A phenylalanine on a β-strand marked one end of the binding site on the target, a DinB-like domain-containing protein from Micromonosporaceae. From there the site ran across strands bearing both apolar and acidic side chains, bordered by loops.

Target sequence: MPLRDQPAQEPFESRDLELGAALGAWSEAQTLFQLELLGPLDAPGMDPTWLLRVVGHVLQAELVLFYGPHVDVSAFRSTRPEDGLYVGGETDITPSRLTEMLDELAAVEEGDAMPNWLCPAPDY

Starting minibinder, 89 residues: MKNSISKKFFKRMLKSFKKYQKKLKKEEKDPDEIFEEFMKELKEIYEEYLEEAKEEEDEQEQIELKLTYHLFKRLPFHYRRQIKKKLKQ

In silico complex, binder last:
Amino acid sequence: MPLRDQPAQEPFESRDLELGAALGAWSEAQTLFQLELLGPLDAPGMDPTWLLRVVGHVLQAELVLFYGPHVDVSAFRSTRPEDGLYVGGETDITPSRLTEMLDELAAVEEGDAMPNWLCPAPDY
Amino acid sequence: MKNSISKKFFKRMLKSFKKYQKKLKKEEKDPDEIFEEFMKELKEIYEEYLEEAKEEEDEQEQIELKLTYHLFKRLPFHYRRQIKKKLKQ
């Protein structure tokens, strides 16, 4: 009498682990930037958070990865300080989309334009 | 632990954001008022740390503070939407 495996329910934490792992893997493989990865950062009553800081010759950026899977980015082109800051982000991202966004930041360091999802921040 | 100005600022911002989340969950005040209070606190903390970085003439720390400040200005929009969705369910 054979037992058949049922598909397991995907645990909620599995997506967060995948996103954190993707961020870590990208950071370890990256050679264009000086990097600092902080996380997971615990605050009581708050979902785990990762901060990635990247510093290159052209681009400086910070990325915050939130549980539930939001990413927010602020960016600055050191070679064009008159442009000011850019900000952007996406909700409901996948690990592959996170990696793609990070690769787009690396492309800016190599001379590409800012990606469409980064917009000039309001002047305050 | 290395206690750069920008790392201390980031931790201070997380603490402030946690207070904001708590106040929203308690529902004791108008959410717009809580938002305005948070944004004001955020700016005050930023200006304090920015002044320290300027006194040390550290241009890199000033850039990092600005990057972090603009990140935290975005977080309430995501969180406020998320809370409103949960309450309507």

Binder helix 3 lay along these strands, from target Phe76 to Phe66, while helix 1 reached target Leu41 and Leu51. Each step mutated the best design so far, termed the parent sequence. All structures and binding effects were model predictions, and experiments might show otherwise.

## Step 1: positions 6, 63, 64 and 74

In the p.Ser6Glu + p.Ile63Leu + p.Glu64Arg + p.Arg74Phe variant, the binder's predicted hold on the target was essentially unchanged, and the starting design was kept. Binder Glu6 formed a salt bridge with target Arg53 but lay near the like-charged Glu62. Binder Leu63 additionally reached target Pro81 and Gly84, and Arg64 met target Phe76. Phe74, however, forfeited the salt bridge to target Asp72, so gains and losses may have cancelled.

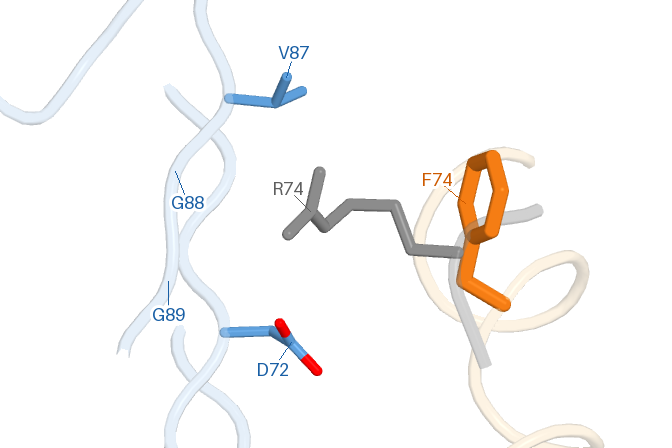
The p.Arg74Phe mutation, with the old side chain in gray, the new in orange, and target Asp72 and Val87 in blue. Here and below, any dashes link polar atoms that lie close in one sampled model; the discussion ignores those that don't recur across predictions.

## Step 2: positions 25 and 71

For p.Lys25Gln + p.Leu71Ile, the model expected binding to rise, and this variant became the parent sequence. On helix 1, Gln25 settled against target Ala43 and Pro44, whereas lysine had only grazed target Gly45. On helix 3, Ile71 retained leucine's contacts with target Glu62, Val64 and Asp72 through Ser74, and added Leu63. Its β-branched shape may have fitted the strands better, although neither mutation was tested alone.

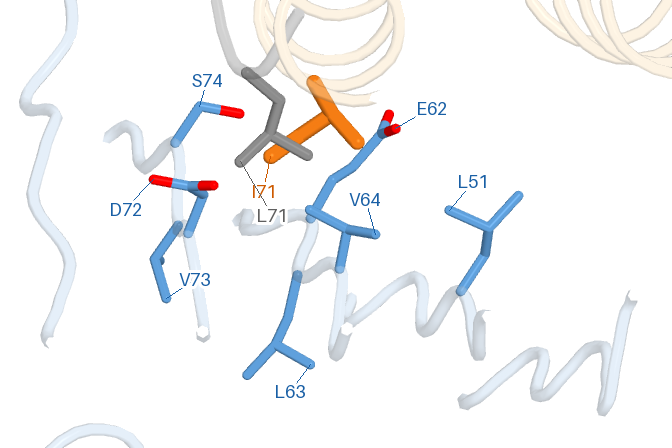
The p.Leu71Ile mutation among target Glu62, Leu63, Val64 and Ser74.

## Step 3: position 25

When p.Gln25Phe was introduced, the computed verdict for binding was no appreciable change, and glutamine stayed. The ring only brushed target Pro44 and no longer met Ala43, suggesting that glutamine's contacts with this loop contributed little.

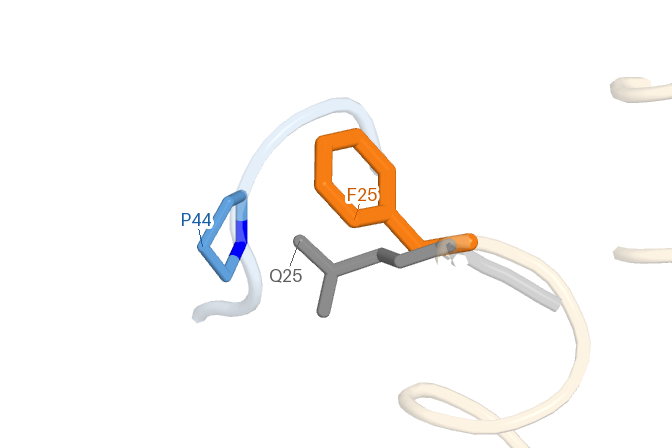
The p.Gln25Phe mutation beside target Pro44, with the old binder laid onto the new pose.

## Step 4: positions 63 and 79

In the p.Ile63Tyr + p.Tyr79Gln variant, the modelled hold was weaker, and both mutations were dropped. Binder Tyr63 extended from target Phe76 to Pro81 and Gly84. Binder Gln79 still met target Met46 but lost tyrosine's contact with target Phe66 and its hydrogen bonds to Thr49 and the Asp47 backbone. Losing a side chain that supplied both ring and hydroxyl was a plausible cause, though not an isolated one.

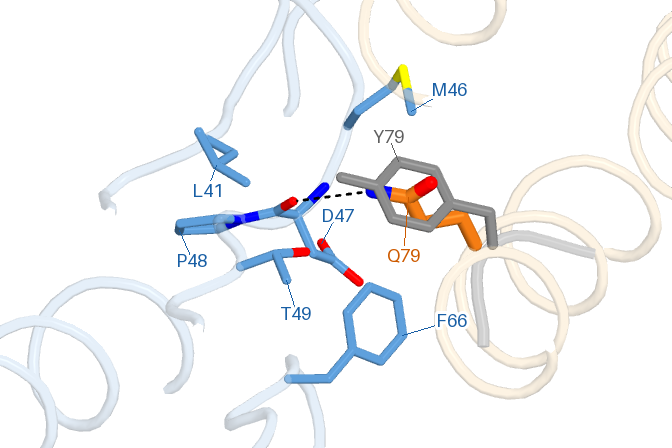
The p.Tyr79Gln mutation with target Met46, Asp47, Thr49 and Phe66.

## Step 5: position 60

For p.Gln60Ile, binding was expected to rise, and the mutation joined the parent sequence. This helix 3 residue exchanged a hydrogen bond to the target's own Gln60 for packing against target Phe76, Ser78 and Pro81. Covering that largely apolar patch was probably worth more than a hydrogen bond for which water could compete.

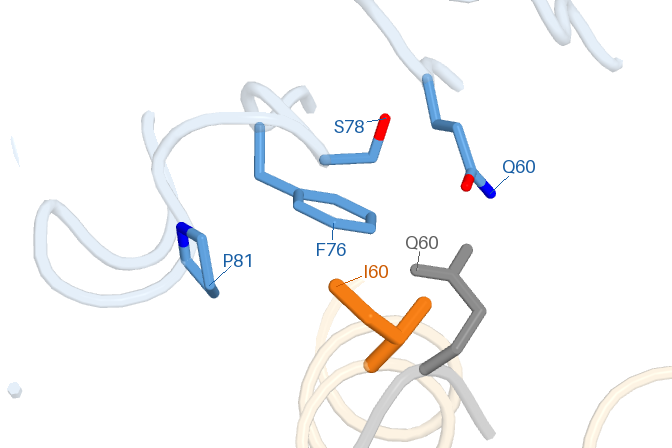
The binder's p.Gln60Ile mutation with target Gln60, Phe76, Ser78 and Pro81.

## Step 6: positions 14 and 79

With p.Leu14Val + p.Tyr79Ser, the predicted verdict was impaired binding, so the parent sequence stood. Binder position 14 only skimmed the target before and after. Ser79 lost the hydrogen bonds to target Asp47 and Thr49 and the contact with Phe66, and scarcely reached Met46. Together with step 4, this implicated the loss of the tyrosine.

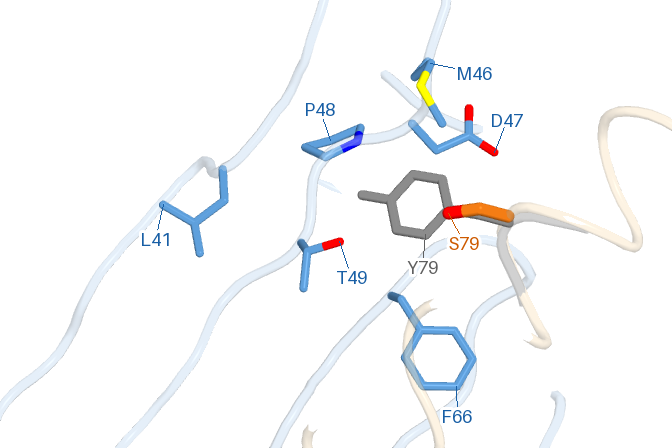
The p.Tyr79Ser mutation near target Met46, Asp47, Thr49 and Phe66.

## Step 7: position 67

In the p.Leu67Phe variant, the predicted hold was far weaker, and leucine was retained. In the parent sequence, Leu67 of helix 3 nestled among target Gln60 through Glu62, Ser74 through Phe76, and Leu85, with a backbone hydrogen bond to Ser74. The variant could not be placed reliably on the target, leaving its contacts unknown. A rigid ring may have been too bulky for this enclosure.

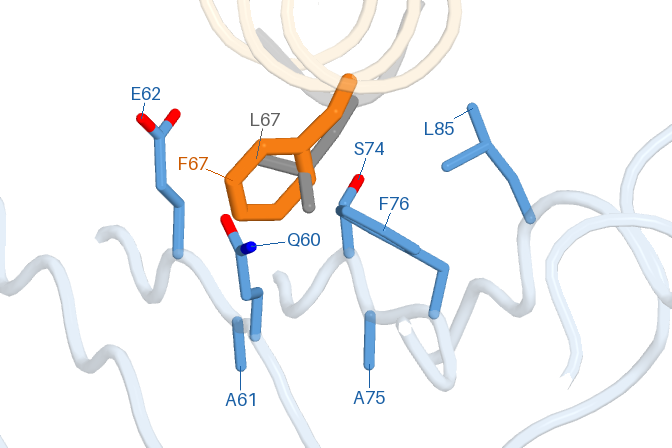
The p.Leu67Phe mutation with target Gln60, Glu62, Ser74, Phe76 and Leu85.

## Step 8: positions 24 and 67

For p.Leu24Ala + p.Leu67Trp, the model expected binding to fall sharply, and neither was kept. Binder Ala24 lost leucine's contact with target Met46. Trp67 retained most of its neighbors and reached target Arg53, but binder Ile60 parted from target Phe76 and Ser78, as though the indole had displaced that stretch of helix.

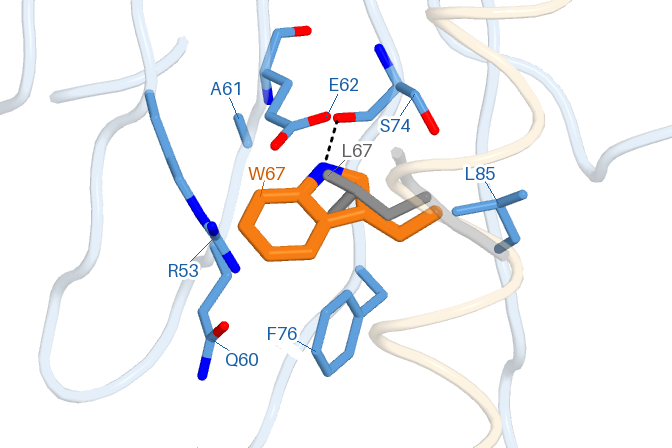
The p.Leu67Trp mutation among target Arg53, Glu62, Ser74 and Phe76.

## Step 9: position 67 alone

When p.Leu67Trp was introduced by itself, the computed verdict was severe impairment, and it was discarded. Tryptophan was therefore sufficient for a large loss. Although it added a hydrogen bond to the target's Ser74 backbone, binder Ile60 again left target Phe76, and binder Phe10 left target Glu62. As with phenylalanine, crowding was a likely explanation.

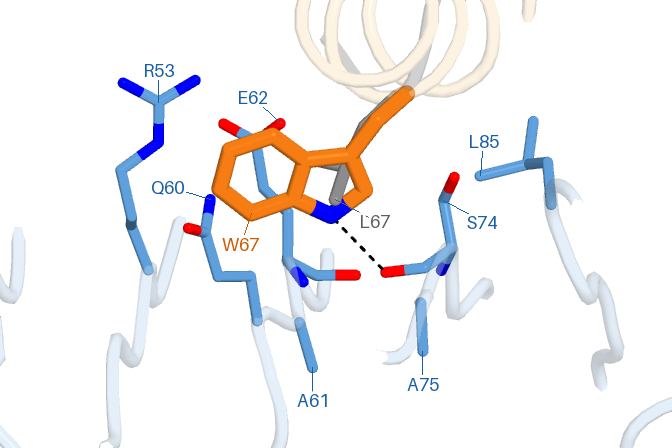
The single p.Leu67Trp mutation with target Arg53, Glu62, Ser74 and Leu85.

## Step 10: positions 21, 24, 60 and 71

In the p.Gln21Leu + p.Leu24Lys + p.Ile60Val + p.Ile71Val variant, the modelled hold was much weaker, and the parent sequence remained. Binder Leu21 and Lys24 gave up contacts with target Ala43 and Met46, respectively. Val60 kept only target Phe76, while Val71 made merely glancing contact with the strands. Valine, a carbon smaller than isoleucine, probably underfilled both sites, but the four effects could not be separated.

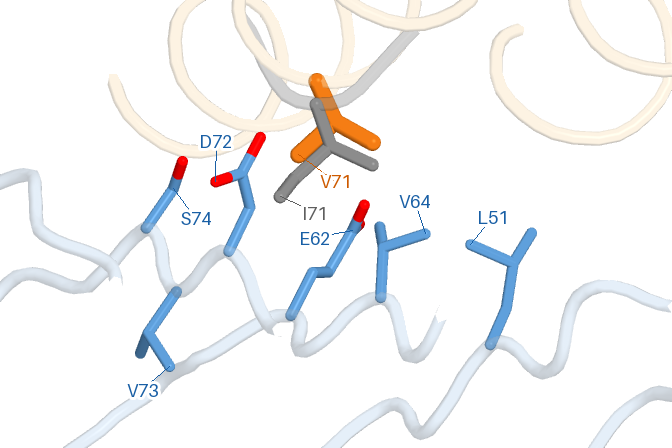
The p.Ile71Val mutation facing target Leu51, Glu62, Val64 and Ser74.

## Step 11: position 64

For p.Glu64Ile, the model expected binding to hold roughly steady, and glutamate was kept. Isoleucine preserved this helix 3 position's contact with target Phe76 but could not hydrogen-bond to target Gln60. That bond thus appeared dispensable.

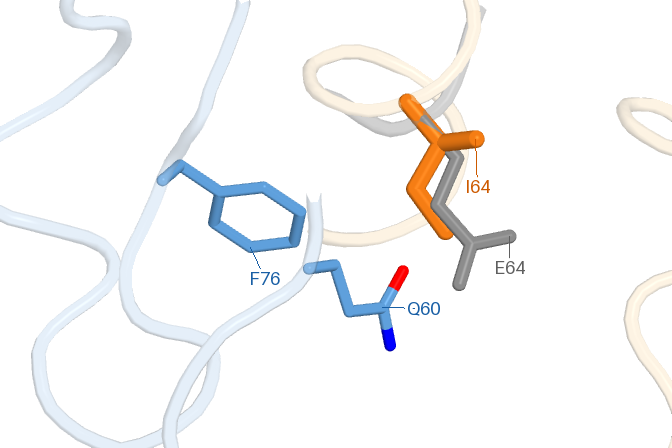
The p.Glu64Ile mutation beside target Gln60 and Phe76.

## Step 12: positions 21, 24, 67 and 75

With p.Gln21Ala + p.Leu24Tyr + p.Leu67Met + p.Leu75Met, the predicted verdict was improved binding, and all four were carried forward. Binder Ala21 still met target Ala43, whereas Tyr24 lost target Met46. Met67 kept leucine's contacts except target Ala75, its flexible chain presumably adapting where rings could not. Binder Met75 spanned target Phe66 and, newly, Leu51. Elsewhere, binder Phe17 gained target Leu41, and binder Lys66 and His70 engaged target Tyr124. No single mutation could be credited.

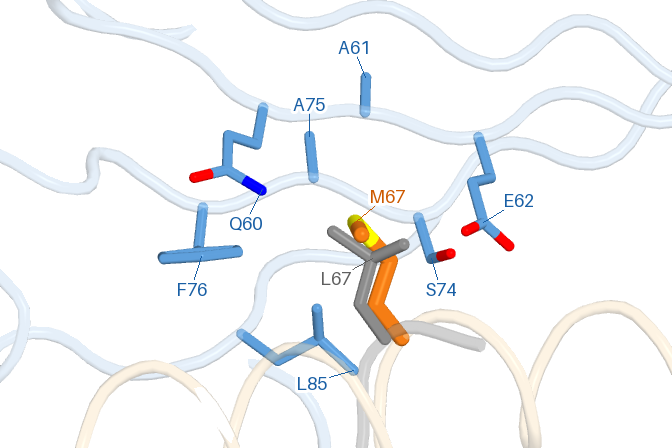
The p.Leu67Met mutation among target Gln60, Glu62, Ser74, Phe76 and Leu85.

## Step 13: position 72

In the p.Phe72Asp variant, the predicted hold was far weaker, and phenylalanine stayed. This helix 3 ring had rested on target Leu51, and no dependable arrangement of the complex emerged with aspartate. A charge beside an apolar surface was probably costly, though disruption of the binder's own fold was also possible.

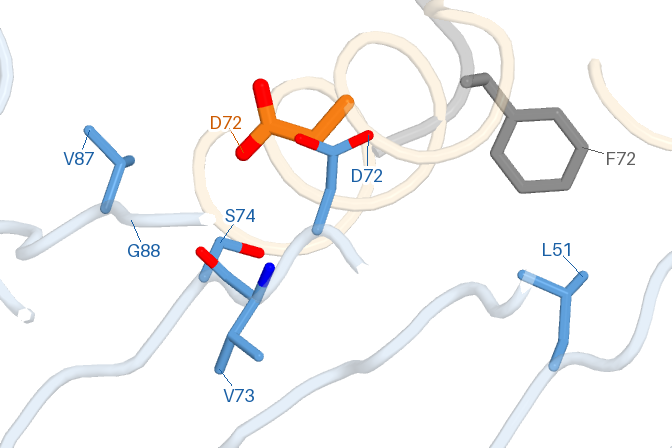
The p.Phe72Asp mutation with target Leu51, Asp72 and Ser74, the variant laid onto the earlier design's pose.

## Step 14: positions 63 and 70

For p.Ile63Met + p.His70Tyr, binding was expected to stay about level, and the pair was not adopted. Binder Met63 kept target Phe76 and traded Pro81 for Gly84 and Leu85. Binder Tyr70 remained against target Ser74 and Val87 but lost histidine's hydrogen bond to Tyr124. The exchanges seemed to be of similar worth.

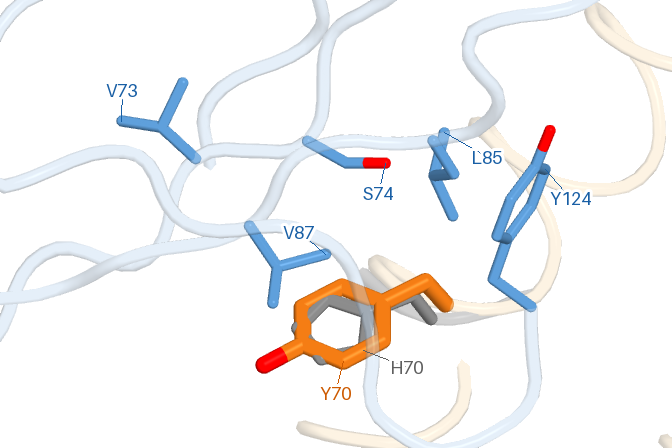
The p.His70Tyr mutation with target Ser74, Val87 and Tyr124.

## Step 15: positions 21, 59, 70 and 85

When p.Ala21Gly + p.Glu59Pro + p.His70Tyr + p.Lys85Glu was introduced, the computed verdict was a large impairment, and the parent sequence stood. Binder Gly21 lost target Ala43, and Pro59 lost target Pro81. Tyr70 lay against target Val87 and Tyr124, while binder position 85 made no lasting contact in either form. Because Tyr70 had been tolerated in step 14, glycine and proline, both apt to destabilize helices, were the likelier causes.

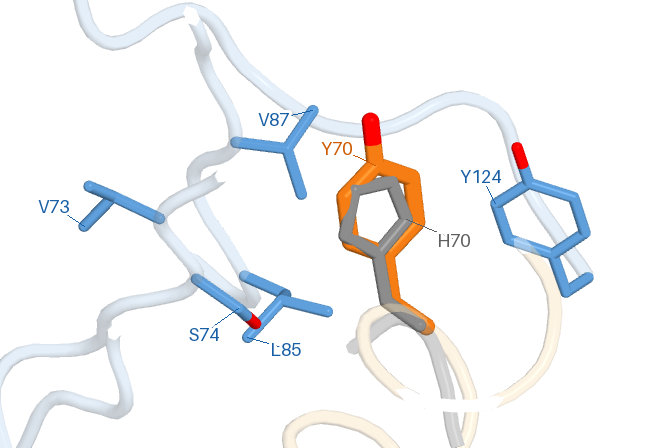
The p.His70Tyr mutation near target Leu85, Val87 and Tyr124.

## Step 16: positions 64 and 74

In the p.Glu64Gln + p.Arg74Lys variant, the modelled hold was about the same, and neither mutation was retained. Binder Gln64 preserved the hydrogen bond to target Gln60 and the contact with Phe76. Binder Lys74 still met target Phe66 and formed a salt bridge with Asp72, consistent with two conservative substitutions.

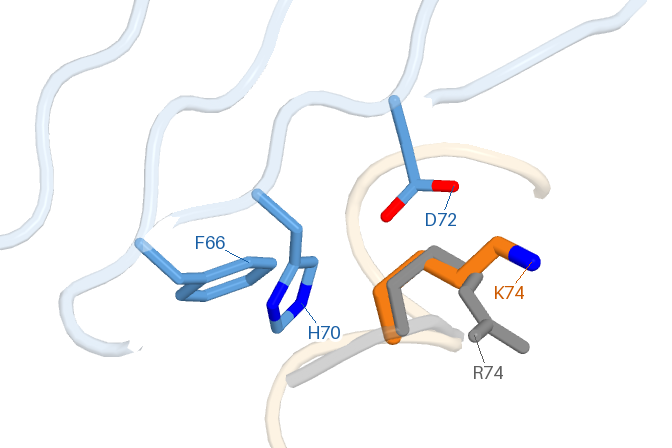
The p.Arg74Lys mutation with target Phe66, His70 and Asp72.

## The resulting design

The best design arose in step 12 and was predicted to bind far better than the starting minibinder. It carried p.Gln21Ala + p.Leu24Tyr + p.Lys25Gln + p.Gln60Ile + p.Leu67Met + p.Leu71Ile + p.Leu75Met.

Final sequence: MKNSISKKFFKRMLKSFKKYAKKYQKEEKDPDEIFEEFMKELKEIYEEYLEEAKEEEDEIEQIELKMTYHIFKRMPFHYRRQIKKKLKQ

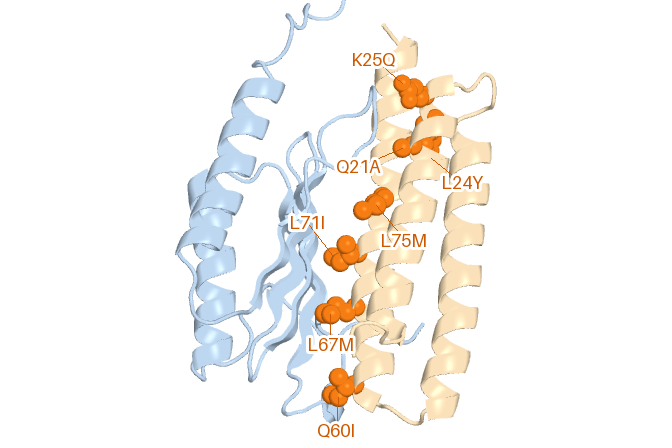
The final complex, with the target in pale blue, the binder in pale orange, and side chains differing from the start as orange spheres.

The predictions favored a closely fitted apolar face on binder helix 3: isoleucine at 60 against target Phe76 and Pro81, methionine or leucine at 67, and phenylalanine at 72 over target Leu51. Combined mutations lent less direct support to isoleucine at 71, methionine at 75, and tyrosine at 79 near target Met46. Binder positions 25 and 64 tolerated quite different side chains, as apparently did 63, 70 and 74. The predictions disfavored aromatic rings at 67 and aspartate at 72 and, with less certainty, valine at 60 and 71, smaller polar residues at 79, and glycine or proline within the helices.